Designing a nanobody against a lipocalin-like protein

How can a binder cover greasy side chains while also satisfying the charges and backbone groups that lie among them? That is the problem posed by this site of strands and loops on a lipocalin-like domain-containing protein from Leeuwenhoekiella. Every structure and outcome here is a model's prediction, untested by experiment.

Target: MYRFSFKSVNLLLGVLVLLTSCLEVKEDDRYPYTQDELMGAWETEIPLHQDEWTGITGVDLQANNQATIHLVDMSGAHEYTGSWEASGTQDLKVMEFSYDLKIEYTDPEMTRIHLGNVYVKDDQLVFSSSKLTLHKQE

Starting nanobody: QVQLVESGGGLVQAGGSLRLSCAASRSGSRIIRMGWYRQAPGKQRELVADIRRDGNTNYADSVKGRFTIARDNAKNTAYLQMNSLKPEDTAVYYCNAVDTYFDMELLWGQGTQVTVSS

Predicted complex (target, then binder):
């Protein structure tokens, strides 16, 4: 089959596929979770980057958009207060970046904003890109 | 955690030059974009310039032709060369980085004062 393998057809199909793939990549995994669906305490004993034993170990997503962030680094375990927001059905962004879940806090040195696309399954909050997996605490 | 180390600000006369630096503290981070925003007293923060890992740049119209941003990917360090400075460039300059080591982490430095006297 060679009829449409010449360059004009392949170029058109290639361009369309690339544009479609770029436009759809970040949208495929989004589900519009509500505040109530995400609210709660979510923890893990294993930090995201096990080879360094550093990273987020928990988030307490509370009423009135208040959050407590638990993390570990080389100096030990830390707890910071901050804020969180679920985008739900709204098209919310920080700069140009969309998110399902935003968590913001300031440590003594920096403001940090974590933007995640997430899903909830079997009492696990999973960040789709990093695979950070937090378990619901009861 | 990634931290941003900023340097290079200060006081300079109009027409002068300054060079800002911003270094990310961890070699394992995937910093896909670095840049500067600035904020003058009583004004909103505005983009000055940014640079992507592939070298593509973006500049605010007010600084095009005067400011140049560059990046050393091996050091995770960005540099902002500011030439032909004007009093209107007076602001706190905040380094910003986008890190994908997590899903998406936006990092803001503490800021560096730049003051341009006439």

Numbering runs sequentially along each chain rather than by an antibody scheme. Swaps are always in the binder, and the residues they touch are the target's. Each variant is compared with the parent sequence, the best design so far.

1. Q: In the binder's CDR3 loop, Asn96 grazes target Met95, and Leu107 rests on Met110 and Arg112. If I introduce N96Q and L107W, does predicted binding go down? A: Yes, it drops sharply, and no reliable pose emerges. Either larger side chain could be crowding the interface.

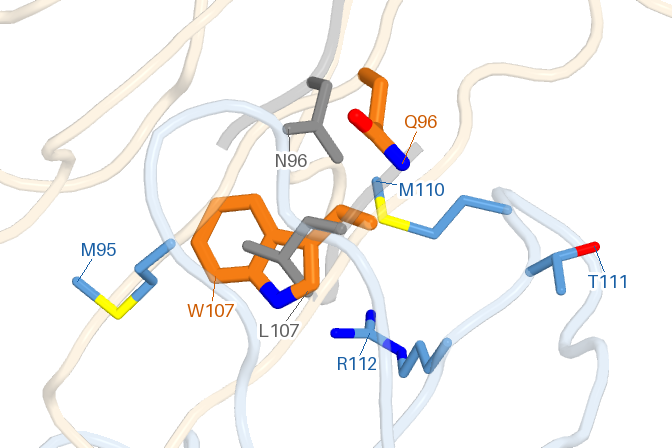
N96Q and L107W near target Met95, Met110 and Arg112, with old side chains gray, new ones orange and target residues blue. Throughout, dashed lines are the polar contacts of just the one model drawn; a bond that most other predictions lack is treated as absent in the text.

2. Q: Arg33, in CDR1, forms a salt bridge with target Glu96 and leans on Phe97. Does R33S help or hurt predicted binding? A: Neither. Serine only brushes Val94, but the binder shifts and finds contacts with Leu92 and Val94 that may compensate. The parent sequence stays.

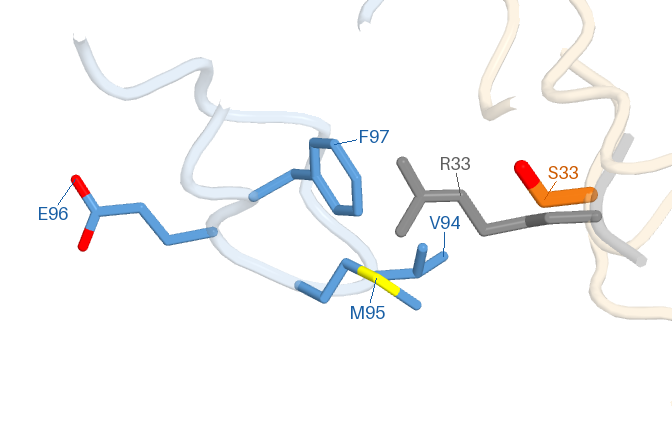
R33S near target Val94, Glu96 and Phe97.

3. Q: In CDR3, Tyr101 touches target His49, while Leu106 sits against Val94, Phe97, Ile113 and Leu115 and pairs backbones with Ile113. If the parent sequence acquires Y101N and L106K, which way is binding expected to move? A: Steeply downward, with no dependable pose. A charge among those greasy residues is a plausible cause, though losing the tyrosine may matter too.

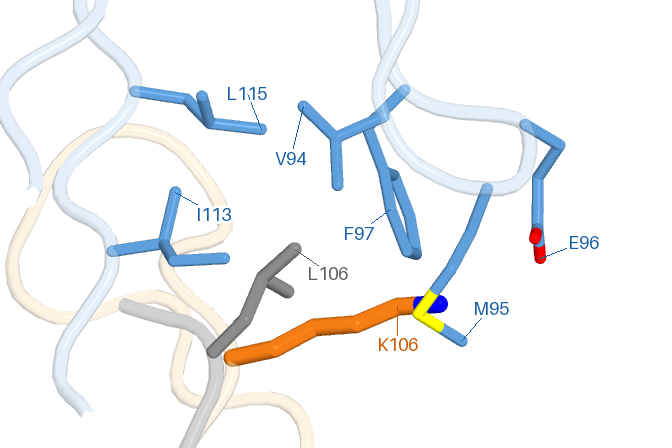
L106K, overlaid on the parent's pose, near target Val94, Phe97, Ile113 and Leu115.

4. Q: Phe102, in CDR3, contacts target Leu48, His49, Gly55 and His114. If I introduce F102M, does predicted binding go down? A: No, it goes up. Methionine keeps Leu48 and His114 and reaches Ile56 and Phe127, perhaps because a flexible chain fits where a rigid ring cannot. F102M enters the parent sequence.

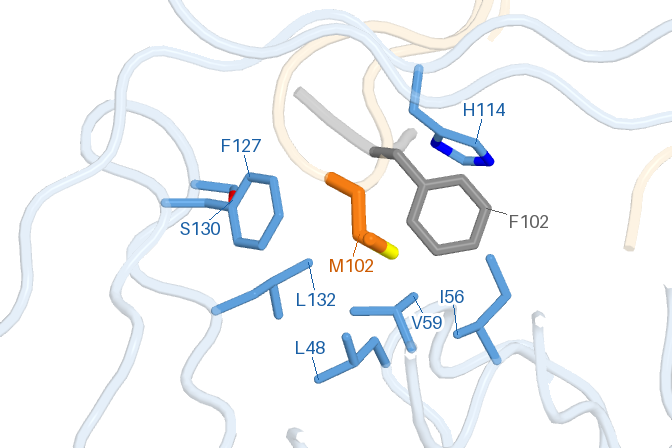
F102M among target Leu48, Ile56, His114 and Phe127.

5. Q: Met104, in CDR3, lies on target Phe97 and pairs backbones with Leu115. Does M104R help or hurt predicted binding? A: It hurts badly, leaving no trustworthy pose. This nonpolar patch probably cannot repay the cost of taking arginine's charge out of water.

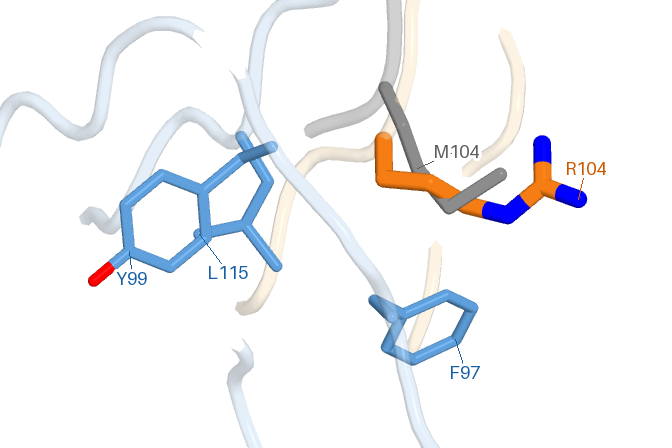
M104R near target Phe97 and Leu115.

6. Q: Arg30, in CDR1, hydrogen-bonds to target His49 and forms a salt bridge with Asp51, while Met104 still lies on Phe97. If the parent sequence acquires R30Q and M104W, where is binding expected to move? A: Far downward, and the pose is uncertain. Tryptophan may be too bulky, or the salt bridge may be missed.

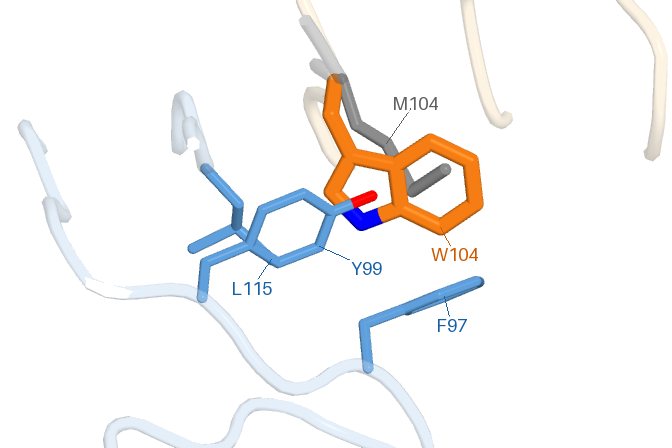
M104W, overlaid on the parent's pose, near target Phe97 and Leu115.

7. Q: Ser27, in CDR1, has no lasting contact. Asp103, in CDR3, nestles against target Gly116 and Phe127 and hydrogen-bonds to Ser129 and Ser130. If I introduce S27R and D103Y, does predicted binding go down? A: Yes, it drops heavily. Arginine skims Met74, while tyrosine turns to His114, Leu132 and the Ile56 backbone. Abandoning the serine loop is the likelier cause.

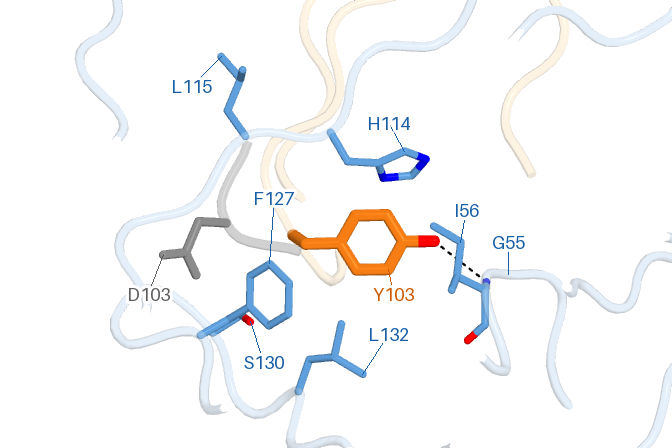
D103Y near target Ile56, His114, Ser130 and Leu132.

8. Q: Leu106 contacts target Val94, Met95, Phe97 and Leu115, and Leu107 covers Met110 and Arg112. Do L106I and L107E help or hurt predicted binding? A: They hurt greatly, and no convincing pose appears. Glutamate might suit Arg112 yet sit poorly against Met110, but the swaps' effects cannot be separated.

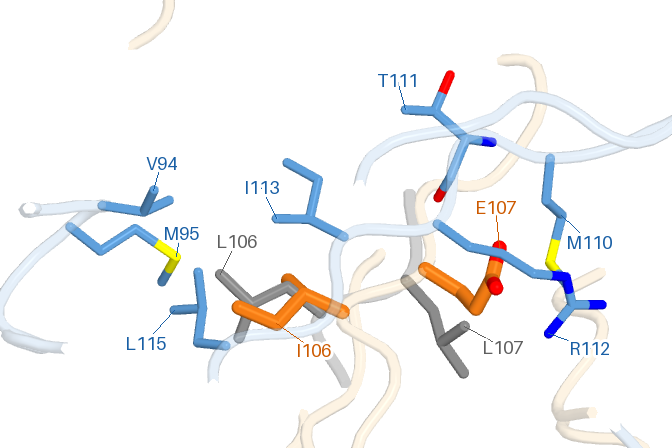
L106I and L107E, overlaid on the parent's pose, near target Val94, Leu115, Met110 and Arg112.

9. Q: Glu105, in CDR3, forms a salt bridge with target Arg112 and a hydrogen bond with His114, between the nonpolar contacts of Met104 and Leu106. If the parent sequence acquires M104F, E105M and L106I, where is binding expected to move? A: Upward, and all three are carried forward. Phe104 lies on Phe97, Met105 on His114, and Ile106 on Val94, Met95 and Leu115. Backbone pairing persists, and Asp103 now pairs with Leu115 too. Together the swaps may seat this stretch better, despite the lost salt bridge.

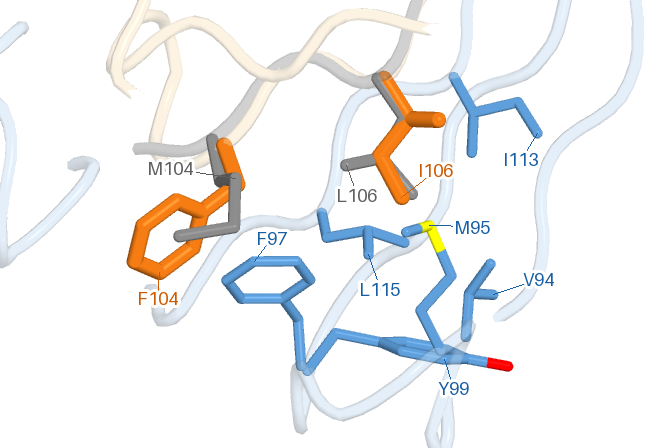
M104F and L106I near target Val94, Met95, Phe97 and Leu115.

10. Q: Tyr101 now spreads across target Leu48, His49, Gln50, Ile56, His114 and Leu132, hydrogen-bonding to the Leu48 and Ile56 backbones. If I introduce Y101Q, does predicted binding go down? A: Yes, it drops. Glutamine merely grazes Ser130 and Leu132, suggesting that it cannot replace the ring and its hydroxyl.

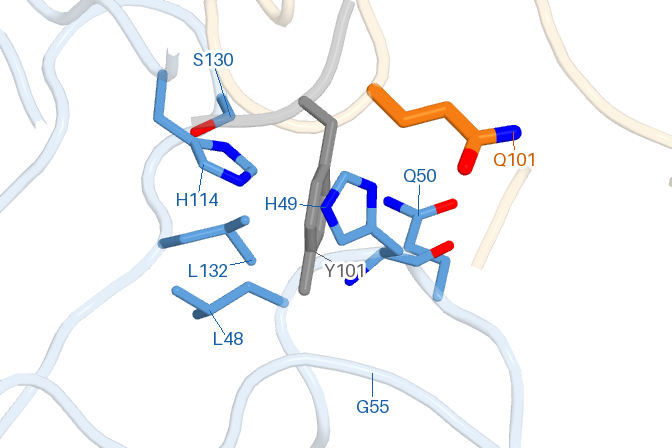
Y101Q near target Leu48, His49, Ser130 and Leu132.

11. Q: Asp99, in CDR3, has no stable contact, Tyr101 lies against the target's Leu48 loop, and Asp103 hydrogen-bonds to Asn117 and Ser128 through Ser130. Do D99L, Y101W and D103P help or hurt predicted binding? A: They hurt. Leucine brushes Glu52, tryptophan finds no steady partner, and proline keeps only Phe127. Proline lacks both a carboxylate and a backbone NH, which may explain part of the loss.

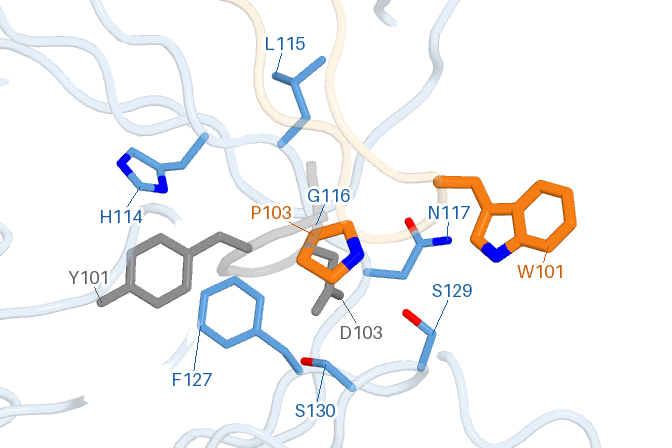
Y101W and D103P near target His114, Phe127, Ser129 and Ser130.

12. Q: Val98, in CDR3, touches target Phe97, and Met102 contacts Leu48, Ile56, His114 and Phe127. If the parent sequence acquires V98W and M102L, where is binding expected to move? A: Far downward. Tryptophan lies on Val94 and Met95 instead, leucine trades Leu48 for Leu132, and binder Arg33 leaves Phe97. Tryptophan's bulk may disturb the loop, though either swap could be responsible.

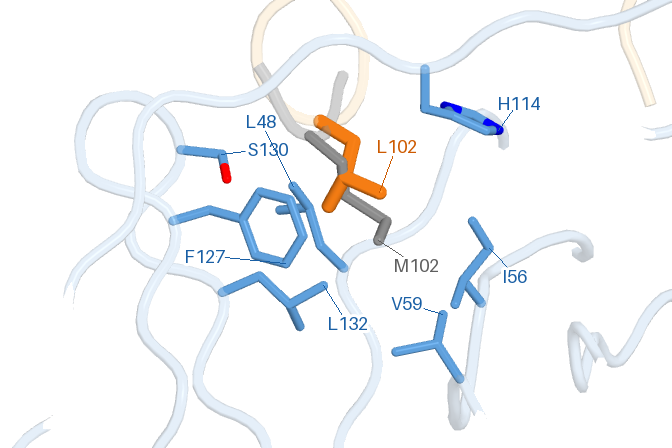
M102L among target Leu48, Ile56, Phe127 and Leu132.

13. Q: Met102 still sits among target Leu48, Ile56, His114 and Phe127. If I introduce M102D, does predicted binding go down? A: No, it holds steady. Aspartate keeps Leu48 and hydrogen-bonds to His49, its backbone bonds to Ser129, and binder Asp103 gains His114. These polar contacts seem to offset lost packing. The parent sequence keeps methionine.

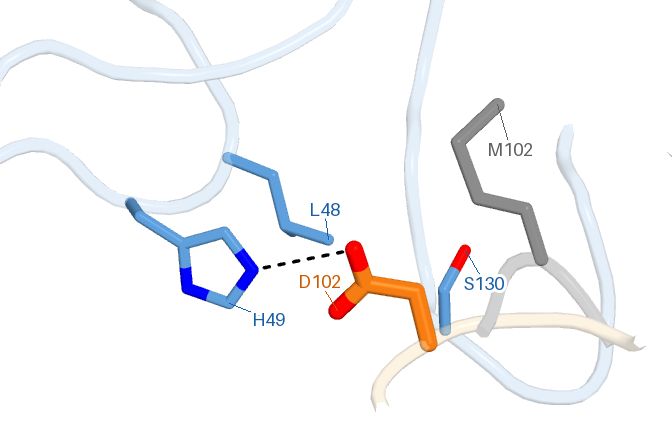
M102D near target Leu48, His49 and Ser130, with the old binder overlaid on the new pose.

14. Q: Met102 touches target Leu48 and Ile56, Asp103 grips the serine loop, and Leu107 covers Met110 and Arg112. Do M102T, D103E and L107A help or hurt predicted binding? A: They hurt severely. Threonine moves to Ser129 and Ser130, glutamate keeps only its hydrogen bond to Ser129, and alanine skims Met110 and Thr111. The binder shifts, breaking Arg33's salt bridge. Glutamate may be too long here, though it is not tested alone.

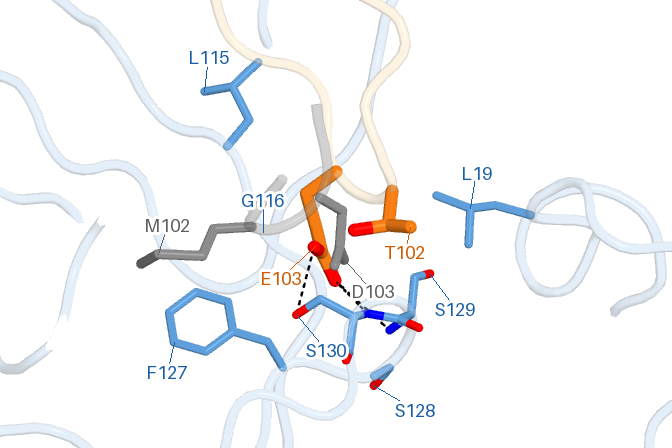
M102T and D103E near target Phe127, Ser129 and Ser130.

15. Q: Leu107 still rests on target Met110 and Arg112. If the parent sequence acquires L107S, where is binding expected to move? A: Probably nowhere; it stays flat. Serine hydrogen-bonds to Arg112, apparently making up for the lost packing. Leucine is retained.

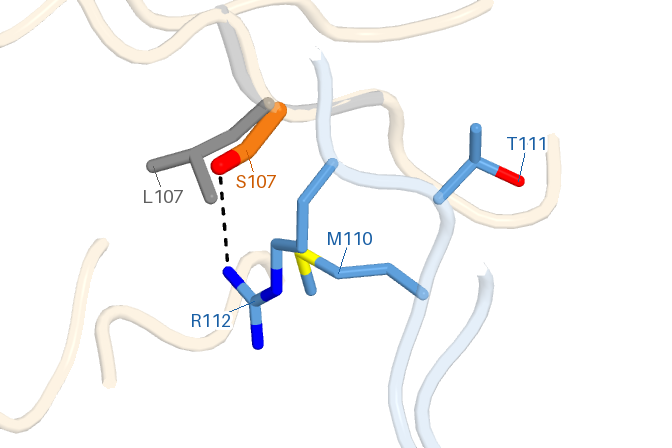
L107S near target Met110, Thr111 and Arg112.

16. Q: Met102 contacts target Leu48, Ile56, His114 and Phe127, while Phe104 lies on Phe97. If I introduce M102D and F104I, does predicted binding go down? A: No, it goes up, and both swaps are kept. Aspartate hydrogen-bonds to His49, and isoleucine packs against Leu115 as well as Phe97. Since M102D alone is neutral, the gain probably comes from isoleucine's fit, by itself or together with the aspartate.

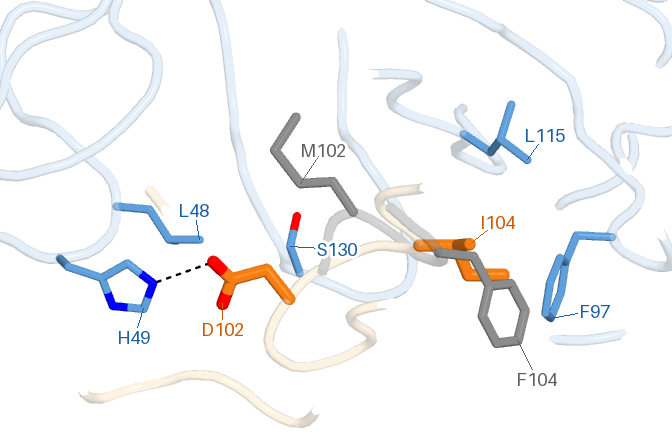
M102D and F104I near target His49, Phe97 and Leu115, with the old binder overlaid on the new pose.

17. Q: Arg33 pairs with target Glu96, Val98 touches Phe97, and Met105 lies across Arg112 and His114. Do R33N, V98I and M105L help or hurt predicted binding? A: They hurt. Asparagine trades the salt bridge for Met95, isoleucine adds Leu92 and Met95, and leucine loses Arg112. The contacts do not single out a cause.

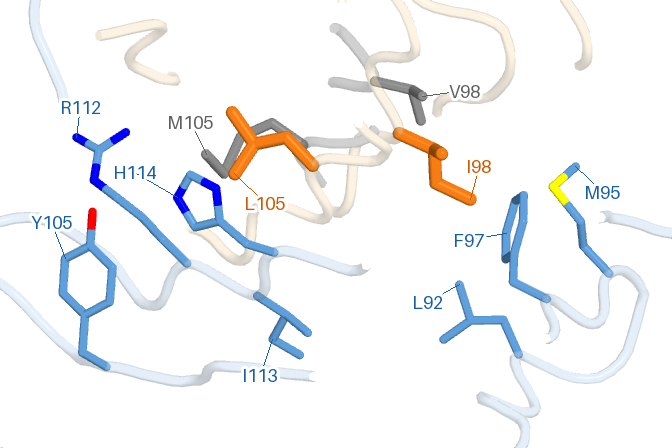
V98I and M105L near target Leu92, Phe97, Arg112 and His114.

The best design is variant 16, which carries F102D, M104I, E105M and L106I relative to the start and is predicted to bind far better, with a confidently modelled interface.

Final nanobody: QVQLVESGGGLVQAGGSLRLSCAASRSGSRIIRMGWYRQAPGKQRELVADIRRDGNTNYADSVKGRFTIARDNAKNTAYLQMNSLKPEDTAVYYCNAVDTYDDIMILWGQGTQVTVSS

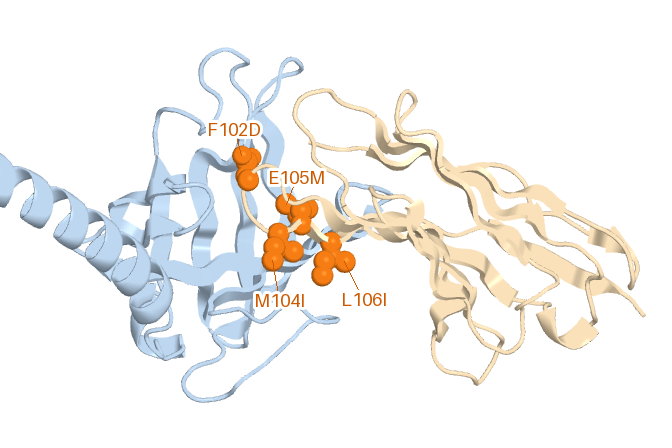
The final complex, with the target pale blue, the binder pale orange and side chains that differ from the start as orange spheres.

What does this target want? The predictions favor a binder whose residues 104, 106 and 108 pair backbones with target Leu115, Ile113 and Thr111. They favor medium-sized nonpolar side chains at binder positions 104 and 106, ending with isoleucine at both, to cover target Val94, Met95, Phe97 and Leu115. Between them, binder Met105 lies across target Arg112 and His114.

The favored designs also keep Asp103 for the target's serine loop and Tyr101 beside target His49. Other binder positions look more forgiving: 102 accepts methionine or aspartate, 107 leucine or serine, and 33 accepts serine in the starting design. The predictions argue against positive charge at 104 or 106, replacing Tyr101 or Asp103, and adding tryptophan to CDR3, although only the cases against Arg104 and Gln101 rest on single swaps.